Engineer: The target is ribosomal RNA small subunit methyltransferase G from Bacteroidota: MDLIQKYFPKLDETKLEELQKFSKYLLEWNAVVNLISRKDSEQIVERHILHSLSIVKFLEFKKPCRVMDLGTGGGFPGLPLAIFYPDVEFVLVDSIAKKIRVVDDIREKMNLKNVQAVCARAESIDGKFDFVVTRAVAPLIKLNGWVKEKISSKHNHSLKNGIIALKGGDLKGELSSFGHRVEQVPISTYFEEEFFESKSVVYLSY

The starting binder is a 70-residue minibinder: SNFDRLTPEEQEYVRIFMNQMGLSEEDYLEALALYLLLARASGENFDDIMNQGDEMEDYLEDYLEERKKR

This is the structural model for those sequences.
Amino acid sequence: MDLIQKYFPKLDETKLEELQKFSKYLLEWNAVVNLISRKDSEQIVERHILHSLSIVKFLEFKKPCRVMDLGTGGGFPGLPLAIFYPDVEFVLVDSIAKKIRVVDDIREKMNLKNVQAVCARAESIDGKFDFVVTRAVAPLIKLNGWVKEKISSKHNHSLKNGIIALKGGDLKGELSSFGHRVEQVPISTYFEEEFFESKSVVYLSY
Amino acid sequence: SNFDRLTPEEQEYVRIFMNQMGLSEEDYLEALALYLLLARASGENFDDIMNQGDEMEDYLEDYLEERKKR
């Protein structure tokens, strides 16, 4: 967790302990069911937990706030964010039952009150969200198509409600059709590790 | 090739995936295309695969690890 403290030096000790506990539970489960790529615990912290927390650098969520994690997989970015923001509601969605069973087990063992894990397609989820966060690879136009009816028009943050996606590589073609609604922030402006040099936070405003 | 057997939408997704992972070699493109063909053969809908979090990334990481053993 030294890497997390490097970029979040004022992080509450309780939240840091919870992130440590999360990484431990995830590693134990990953040995059984292949939730994420087969990396050691140090790479889980950098490539998954810290990567997820780049969204904290981009935008501060404030209650009341309801966030969907589209394609949560092993709980990313949703579980690190839910630990960071215990007063924000997170709905973690994946269509793979195995992934959701593990995420739900971790949620229960950690007693996370602000998390719901749902085995479903994102577009089938009831209700409205202030933000959709995702690390799923799908093109932004596809992500938008799935969730455009799920994003509330009631804005309560420093930015309009919308989609916040963790993406990588050359995004010019993928983003060009969205014009002024899209913003791309290189994660290297937040974190100096080489892994992030090709990674971006992509925000599509509603 | 496996890639040529994909629909245009599937081909675009594979190229986007490779771009996001920083990969350009044909062997990776063929491995990802094979993943999609096998998913199709087992009855999975391509839209469902895109709606999933990290299964295809996990597949690719296993492929990369096996290549390093050679």
């Amino acid at each position: 967790m030294d890497l997390i403290q490097k970029y979040f030096p004022k992080l509450d000790e309780t939240k840091l302990e919870e992130l440590q506990k999360f990484s431990k539970y995830l590693l134990e489960w990953n040995a059984v069911v292949n939730l994420i790529s087969r990396k050691d615990s140090e790479q889980i912290v950098e490539r998954h937990i810290l990567h997820s927390l780049s969204i904290v650098k981009f935008l501060e969520f404030k209650k009341p706030c309801r966030v969907m994690d589209l394609g949560t997989g092993g709980g990313f970015p949703g579980l690190p964010l839910a630990i960071f923001y215990p007063d924000v509601e997170f709905v973690l969605v994946d269509s793979i039952a195995k992934k959701i069973r593990v995420v739900d087990d971790i949620r229960e063992k950690m007693n996370l009150k602000n998390v719901q894990a749902v085995c479903a397609r994102a577009e089938s989820i009831d209700g409205k969200f202030d933000f959709v966060v995702t690390r799923a690879v799908a093109p932004l136009i596809k992500l938008n198509g799935w969730v455009k009816e799920k994003i509330s028009s009631k804005h309560n943050h420093s930015l309009k409600n919308g989609i916040i996606a963790l993406k990588g590589g050359d995004l010019k073609g993928e983003l060009s059709s969205f014009g002024h609604r899209v913003e791309q922030v290189p994660i290297s402006t937040y974190f100096e590790e080489e892994f992030f040099e090709s990674k971006s936070v992509v925000y599509l405003s509603y | 090739s496996n890639f040529d057997r994909l629909t245009p939408e599937e081909q675009e997704y594979v190229r986007i995936f490779m771009n996001q992972m920083g990969l350009s070699e044909e062997d990776y493109l063929e491995a990802l295309a094979l993943y999609l063909l096998l998913a199709r053969a087992s009855g999975e809908n391509f839209d469902d695969i895109m709606n999933q979090g990290d299964e295809m990334e996990d597949y690719l990481e296993d492929y990369l690890e096996e290549r390093k053993k050679r």

Where do they meet?

Analyst: Binder helix 1 lies along the target's V137, P139 and K167 to D170. Helix 3 runs past the target's W146, R121 and K142 toward I96, K99, I36 and S37. All structures and outcomes here are computed, not measured. Each mutant is compared with the template, the best design so far.

Engineer: What happens with F to I at position 17, N to Y at 19 and E to W at 65?

Analyst: The predicted effect is negative. In helix 1, binder F17 rests against target V137, and N19 hydrogen-bonds to the target's D170 backbone; E65 in helix 3 has no stable partner. The mutant cannot be placed reliably, so the cause is unclear.

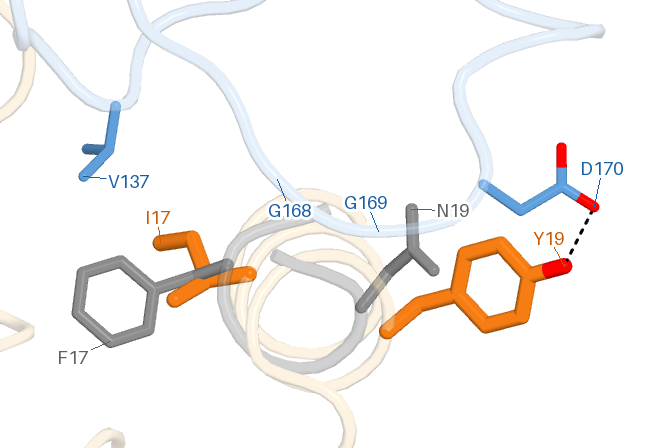
Binder positions 19 (N to Y) and 17 (F to I) near target V137 and G168 to D170, with old side chains gray, new ones orange and target residues blue. Only one of the repeated predictions is pictured each time, with dashes for its possible hydrogen bonds; the text follows the consensus of the predictions, so the two can differ.

Engineer: And F to E at position 17 alone?

Analyst: That is expected to hurt, and no dependable pose emerges. A carboxylate probably makes a poor replacement for a ring against the target's nonpolar V137.

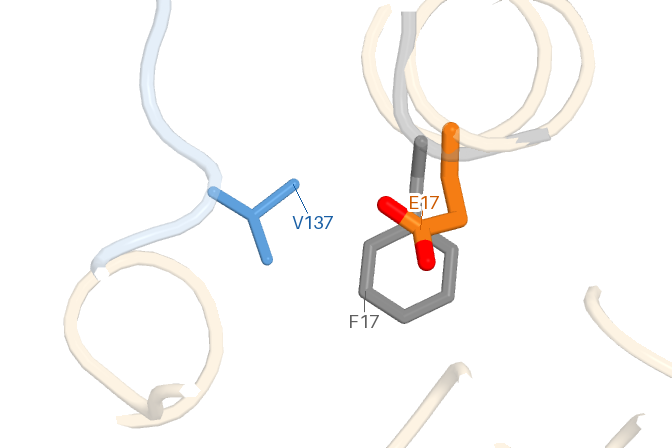
F to E at position 17, beside target V137.

Engineer: How about F to D at position 17, M to L at 50 and E to A at 55?

Analyst: A predicted loss, with the placement uncertain. Besides changing F17, it alters binder M50, which lies against target K142 and W146, and removes binder E55's salt bridge to target K99. Any of these could contribute.

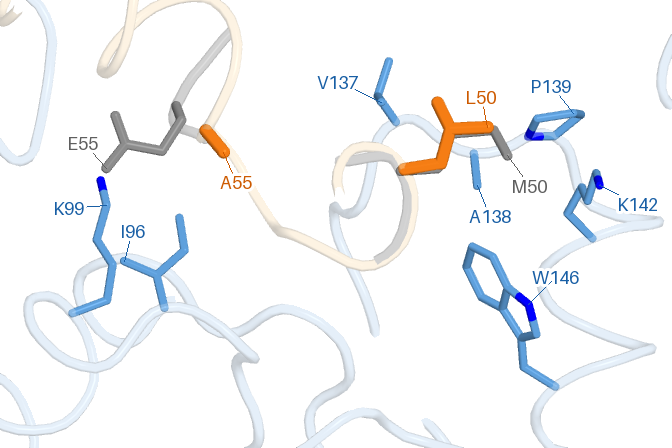
M to L at position 50 and E to A at 55, near target I96, K99, K142 and W146.

Engineer: What about E to R at position 9 and E to P at 65?

Analyst: This mutant underperforms in silico and has no trustworthy pose. Binder E9 in helix 1 pairs with target K142, which arginine could repel, while proline may disrupt helix 3.

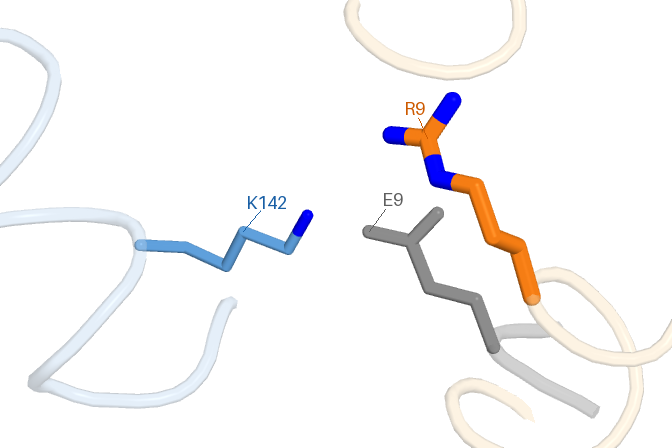
E to R at position 9, beside target K142.

Engineer: Take F to L at position 17, D to R at 54 and D to E at 58.

Analyst: Together they are predicted to impair binding. Binder D54 and D58 both pair with target K99, so arginine there may be unwelcome. But the F17 ring goes too, and without a credible pose the effects cannot be separated.

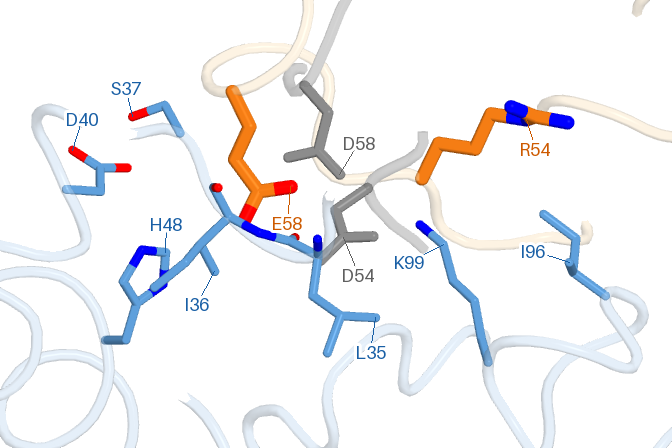
D to E at position 58 and D to R at 54, near target I36, S37 and K99.

Engineer: And Q to E at position 20 with D to N at 58?

Analyst: The predicted effect is neutral, so the template stays. Binder E20 keeps glutamine's contact with target K167 and G168 and adds a salt bridge to K167, but sits near the target's acidic E174. Binder N58 trades the K99 salt bridge for a hydrogen bond to the target's L35 backbone. These changes may cancel.

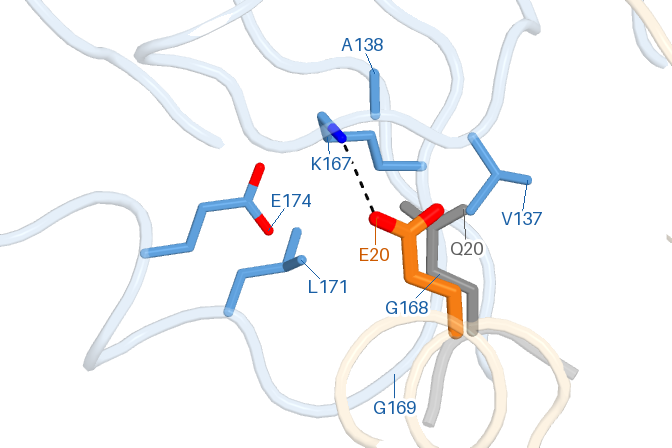
Q to E at position 20, near target K167, G168 and E174.

Engineer: What does I to F at position 16 do?

Analyst: It is predicted to improve binding and becomes the template. In helix 1, the isoleucine touches only target P139, whereas phenylalanine spreads across V137, A138, P139 and E174. The broader ring probably covers this largely nonpolar patch better. Binder Y13 also gains a hydrogen bond to the V137 backbone, though E9 loses its salt bridge.

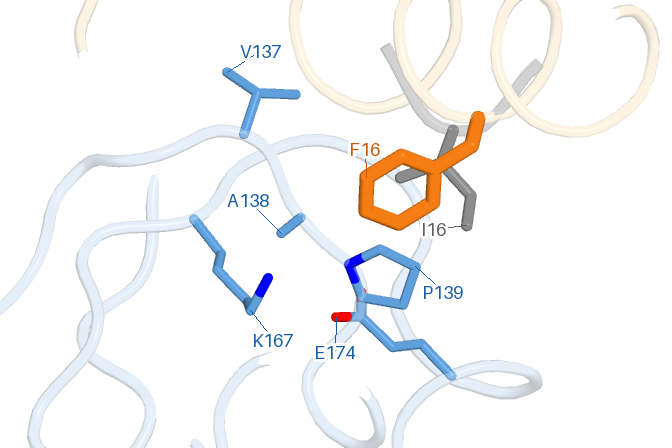
I to F at position 16, against target V137, A138, P139 and E174.

Engineer: Then F to R at position 16 and D to E at 54?

Analyst: A large predicted loss, with no reliable pose. Arginine puts charge where the ring covers target V137 to P139, a plausible cause, although lengthening binder D54, a partner of target K99, may also matter.

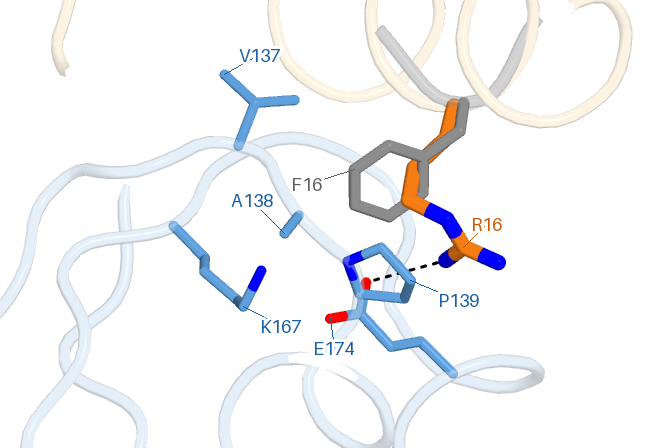
F to R at position 16, near target V137, A138 and P139.

Engineer: How do D to H at position 58 and E to H at 61 fare?

Analyst: About level with the template in silico, so neither is kept. Binder H58 hydrogen-bonds along the target's N34 to S37 loop, and H61 still touches S37, but the old salt bridges to target K99 and K39 vanish. Hydrogen bonds may be compensating for charge pairing.

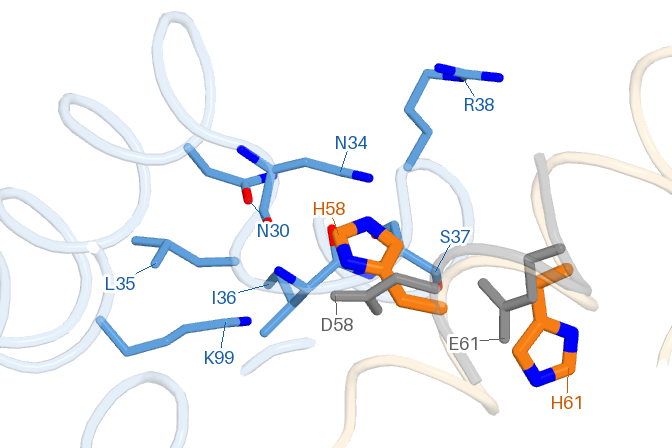
D to H at position 58 and E to H at 61, along target N34 to R38.

Engineer: Consider F to N at position 16, D to Y at 47 and D to Y at 48.

Analyst: The predicted effect is strongly negative, and the binder's position becomes uncertain. The F16 ring disappears, along with the helix 3 acids that pair with target K142 and R121. Both nonpolar contact and charge pairing probably suffer.

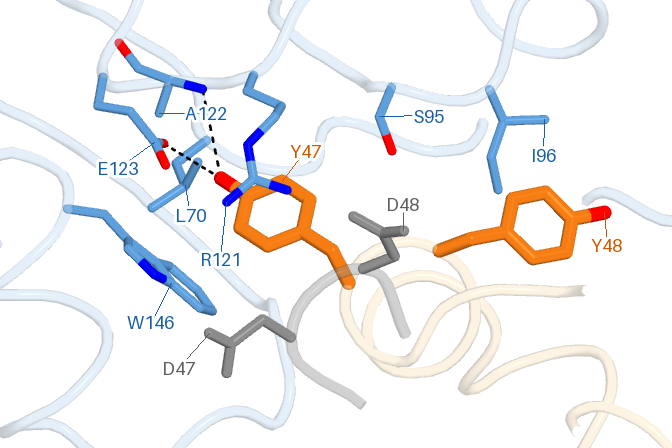
D to Y at positions 47 and 48, near target R121, E123 and W146.

Engineer: What of N to F at position 19 and D to E at 48?

Analyst: They are expected to hurt badly, and no convincing pose results. Phenylalanine cannot reproduce binder N19's side-chain hydrogen bonding at the target's D170 backbone, and a longer acid at 48 might pair less well with target R121.

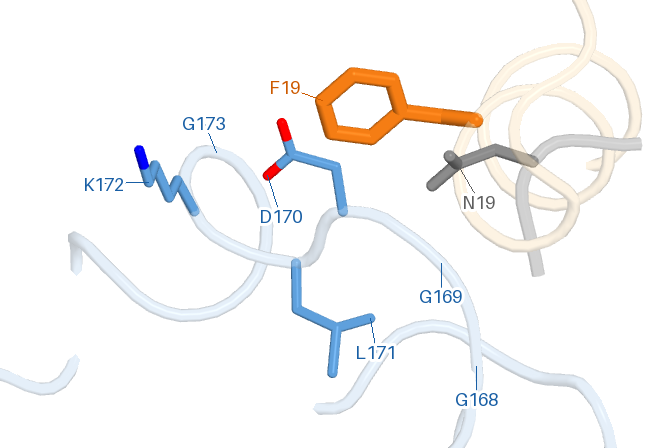
N to F at position 19, beside target G168 to G173.

Engineer: And N to F at position 51 with D to N at 58?

Analyst: A predicted gain, and both enter the template. In helix 3, binder N51 hydrogen-bonds to target A122 and E123; F51 gives that up and reaches L70 and G71 while still touching R121 and W146. Binder N58 drops the K99 salt bridge and bonds to the target's L35 and S37 backbone. Nonpolar burial at 51 is a plausible source, though it is not isolated.

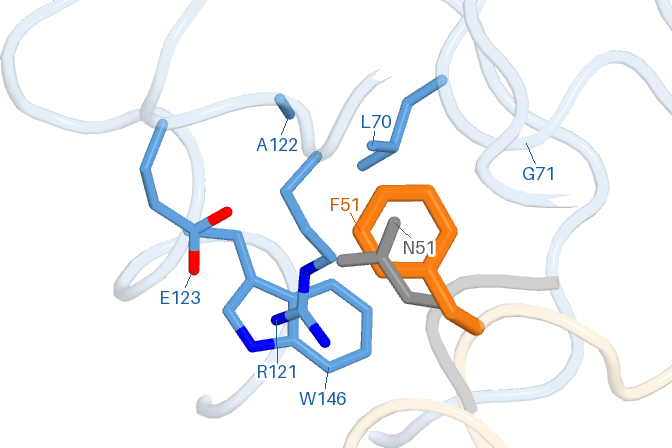
N to F at position 51, among target L70, G71, R121 and W146.

Engineer: What about F to V at position 51 and E to Y at 55?

Analyst: The prediction is essentially unchanged, and the template stands. Binder V51 retains target L70 and W146 but loses G71 and R121. Binder Y55 leans against target K99 without the salt bridge or the I96 contact. A smaller nonpolar residue seems tolerable at 51, at least in this pairing.

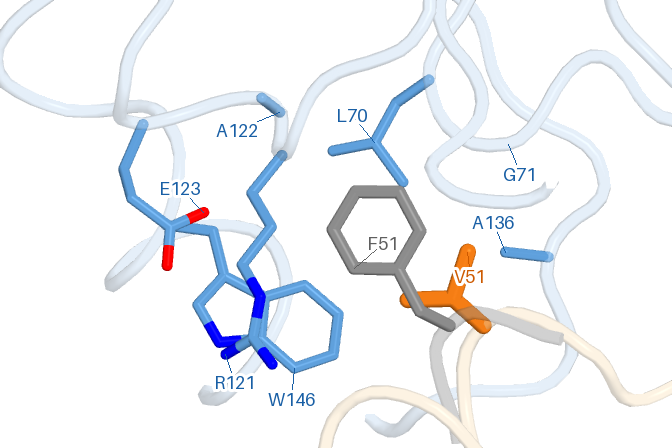
F to V at position 51, near target L70 and W146.

Engineer: Now D to N at position 47 and E to D at 61?

Analyst: This mutant far outperforms the template in silico and replaces it. Binder N47 stays against target W146 and hydrogen-bonds to K142, giving up a salt bridge to R121 and an unfavorable approach to E123. Binder D61 leaves the target's S37 and acidic D40 to pair with K39. Binder M50 also reaches target A138 and P139, and F51 reaches A136. Helix 3 may seat better, but neither substitution can take sole credit.

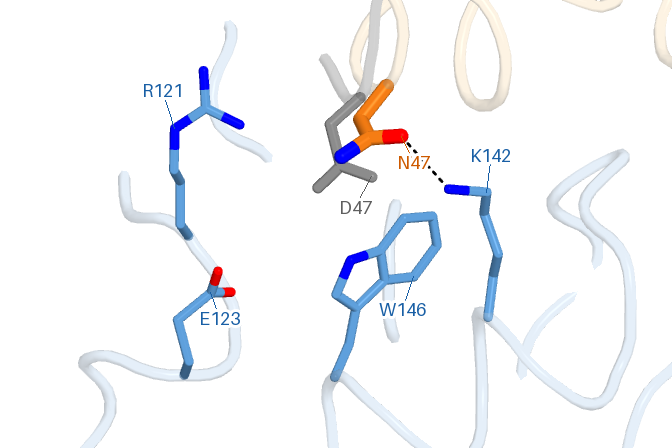
D to N at position 47, among target R121, E123, K142 and W146.

Engineer: How about M to L at position 50, N to W at 58 and D to E at 61?

Analyst: The combination is predicted to impair binding. Binder L50 keeps target K142 and W146 but loses A138, P139 and the backbone hydrogen bond with V137. Binder W58 covers more of the target's loop yet loses the hydrogen bond to R38's backbone. Binder E61 takes up that bond but no longer forms a salt bridge with target K39. The added bulk apparently fails to compensate.

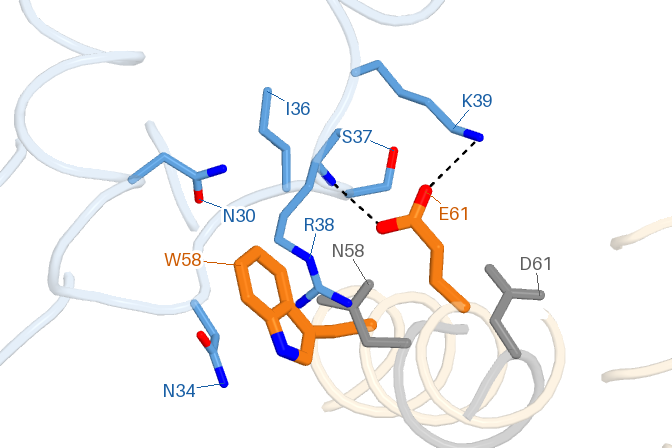
N to W at position 58 and D to E at 61, near target N34 and I36 to K39.

Engineer: And N to G at position 19, F to M at 51 and E to V at 55?

Analyst: A large predicted loss. Binder G19 only grazes target G169, losing the D170 hydrogen bond, and glycine may loosen helix 1. Binder M51 loses target G71 and A136, while V55 cannot form a salt bridge with target K99. Since substitutions at 51 and 55 are tolerated in another mutant, suspicion falls on 19, without proof.

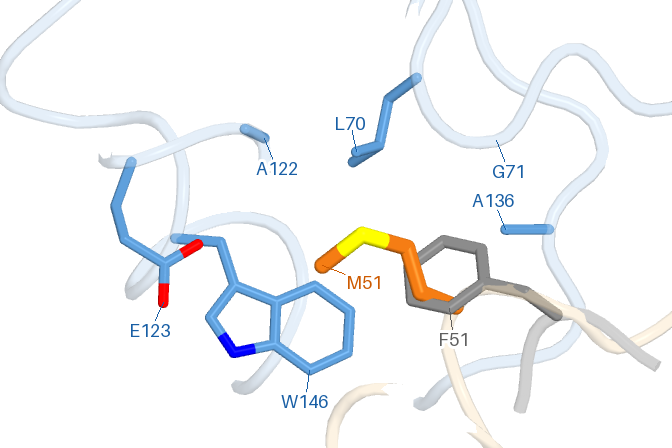
F to M at position 51, near target L70, G71, A136 and W146.

Engineer: What comes of Q to E at position 20, E to L at 57 and L to I at 60?

Analyst: The predicted effect is positive, and all three join the template. Binder E20 exchanges hydrogen bonds to target G168 and E174 for a salt bridge with K167. In helix 3, L57 still touches target S37, shedding both a salt bridge to K39 and a like-charge approach to D40. Neither residue at 60 makes lasting contact. E20 appears in a neutral mutant too, so relief near D40 may matter.

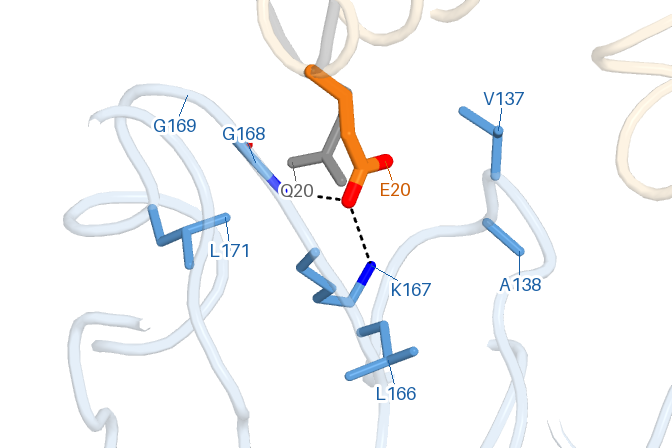
Q to E at position 20, near target V137, K167 and G168.

Engineer: And N to P at position 45 with N to D at 47?

Analyst: No appreciable change is predicted, so the template stays. Binder position 45, in a loop, only brushes target R121 either way. Binder D47 remains against target W146 and turns the K142 hydrogen bond into a salt bridge. This suggests that removing the charge at 47 does not by itself explain the earlier gain.

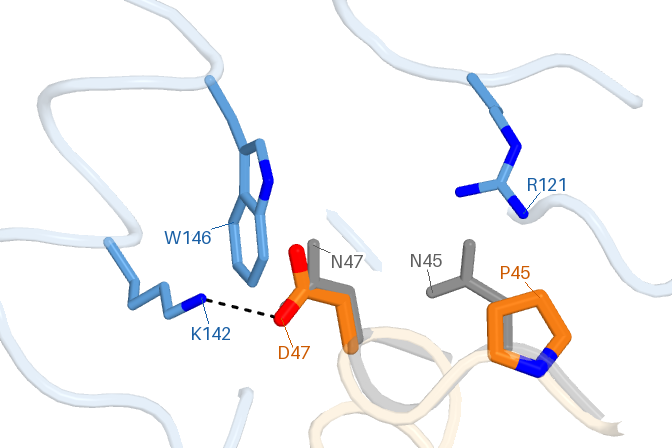
N to D at position 47 and N to P at 45, near target R121, K142 and W146.

Engineer: Which design comes out best overall?

Analyst: The one carrying F16, E20, N47, F51, L57, N58, I60 and D61. It far outperforms the start in silico, with a confidently modelled interface: SNFDRLTPEEQEYVRFFMNEMGLSEEDYLEALALYLLLARASGENFNDIMFQGDEMLNYIDDYLEERKKR

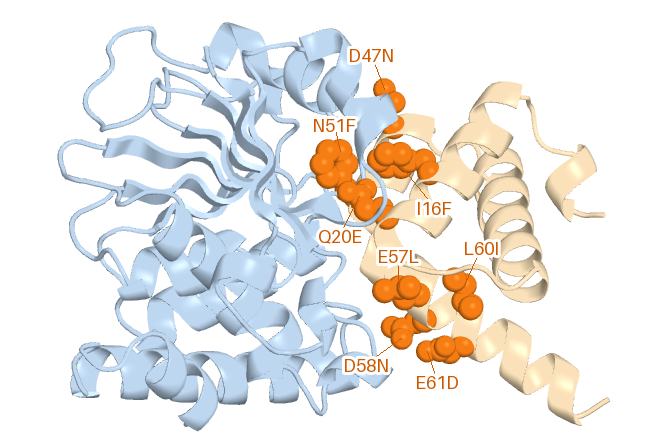
The final complex, with the target pale blue, the binder pale orange and side chains that differ from the start as orange spheres.

Engineer: So what does this target want from a binder?

Analyst: The predictions favor nonpolar cover in the middle and polar partners around it. In binder helix 1, that means phenylalanines at 16 and 17 over target V137 to P139, asparagine at 19 for the D170 backbone, and glutamate or glutamine at 20 beside K167. In helix 3, they favor methionine at 50 and a nonpolar residue at 51 around target W146, asparagine or aspartate at 47 for K142, and aspartate at 48 for R121. Farther along, the best design puts E55 by target K99, L57 by S37, the hydrogen-bonding N58 by N34 and R38, and D61 and D62 by K39 and R38.

They argue against charged or polar replacements at 16 and 17, giving up N19 and, more tentatively, acids at 57 or 61 that approach target D40. Most of these preferences come from combined substitutions; only the predicted gain from F16 and the predicted loss from E17 are isolated.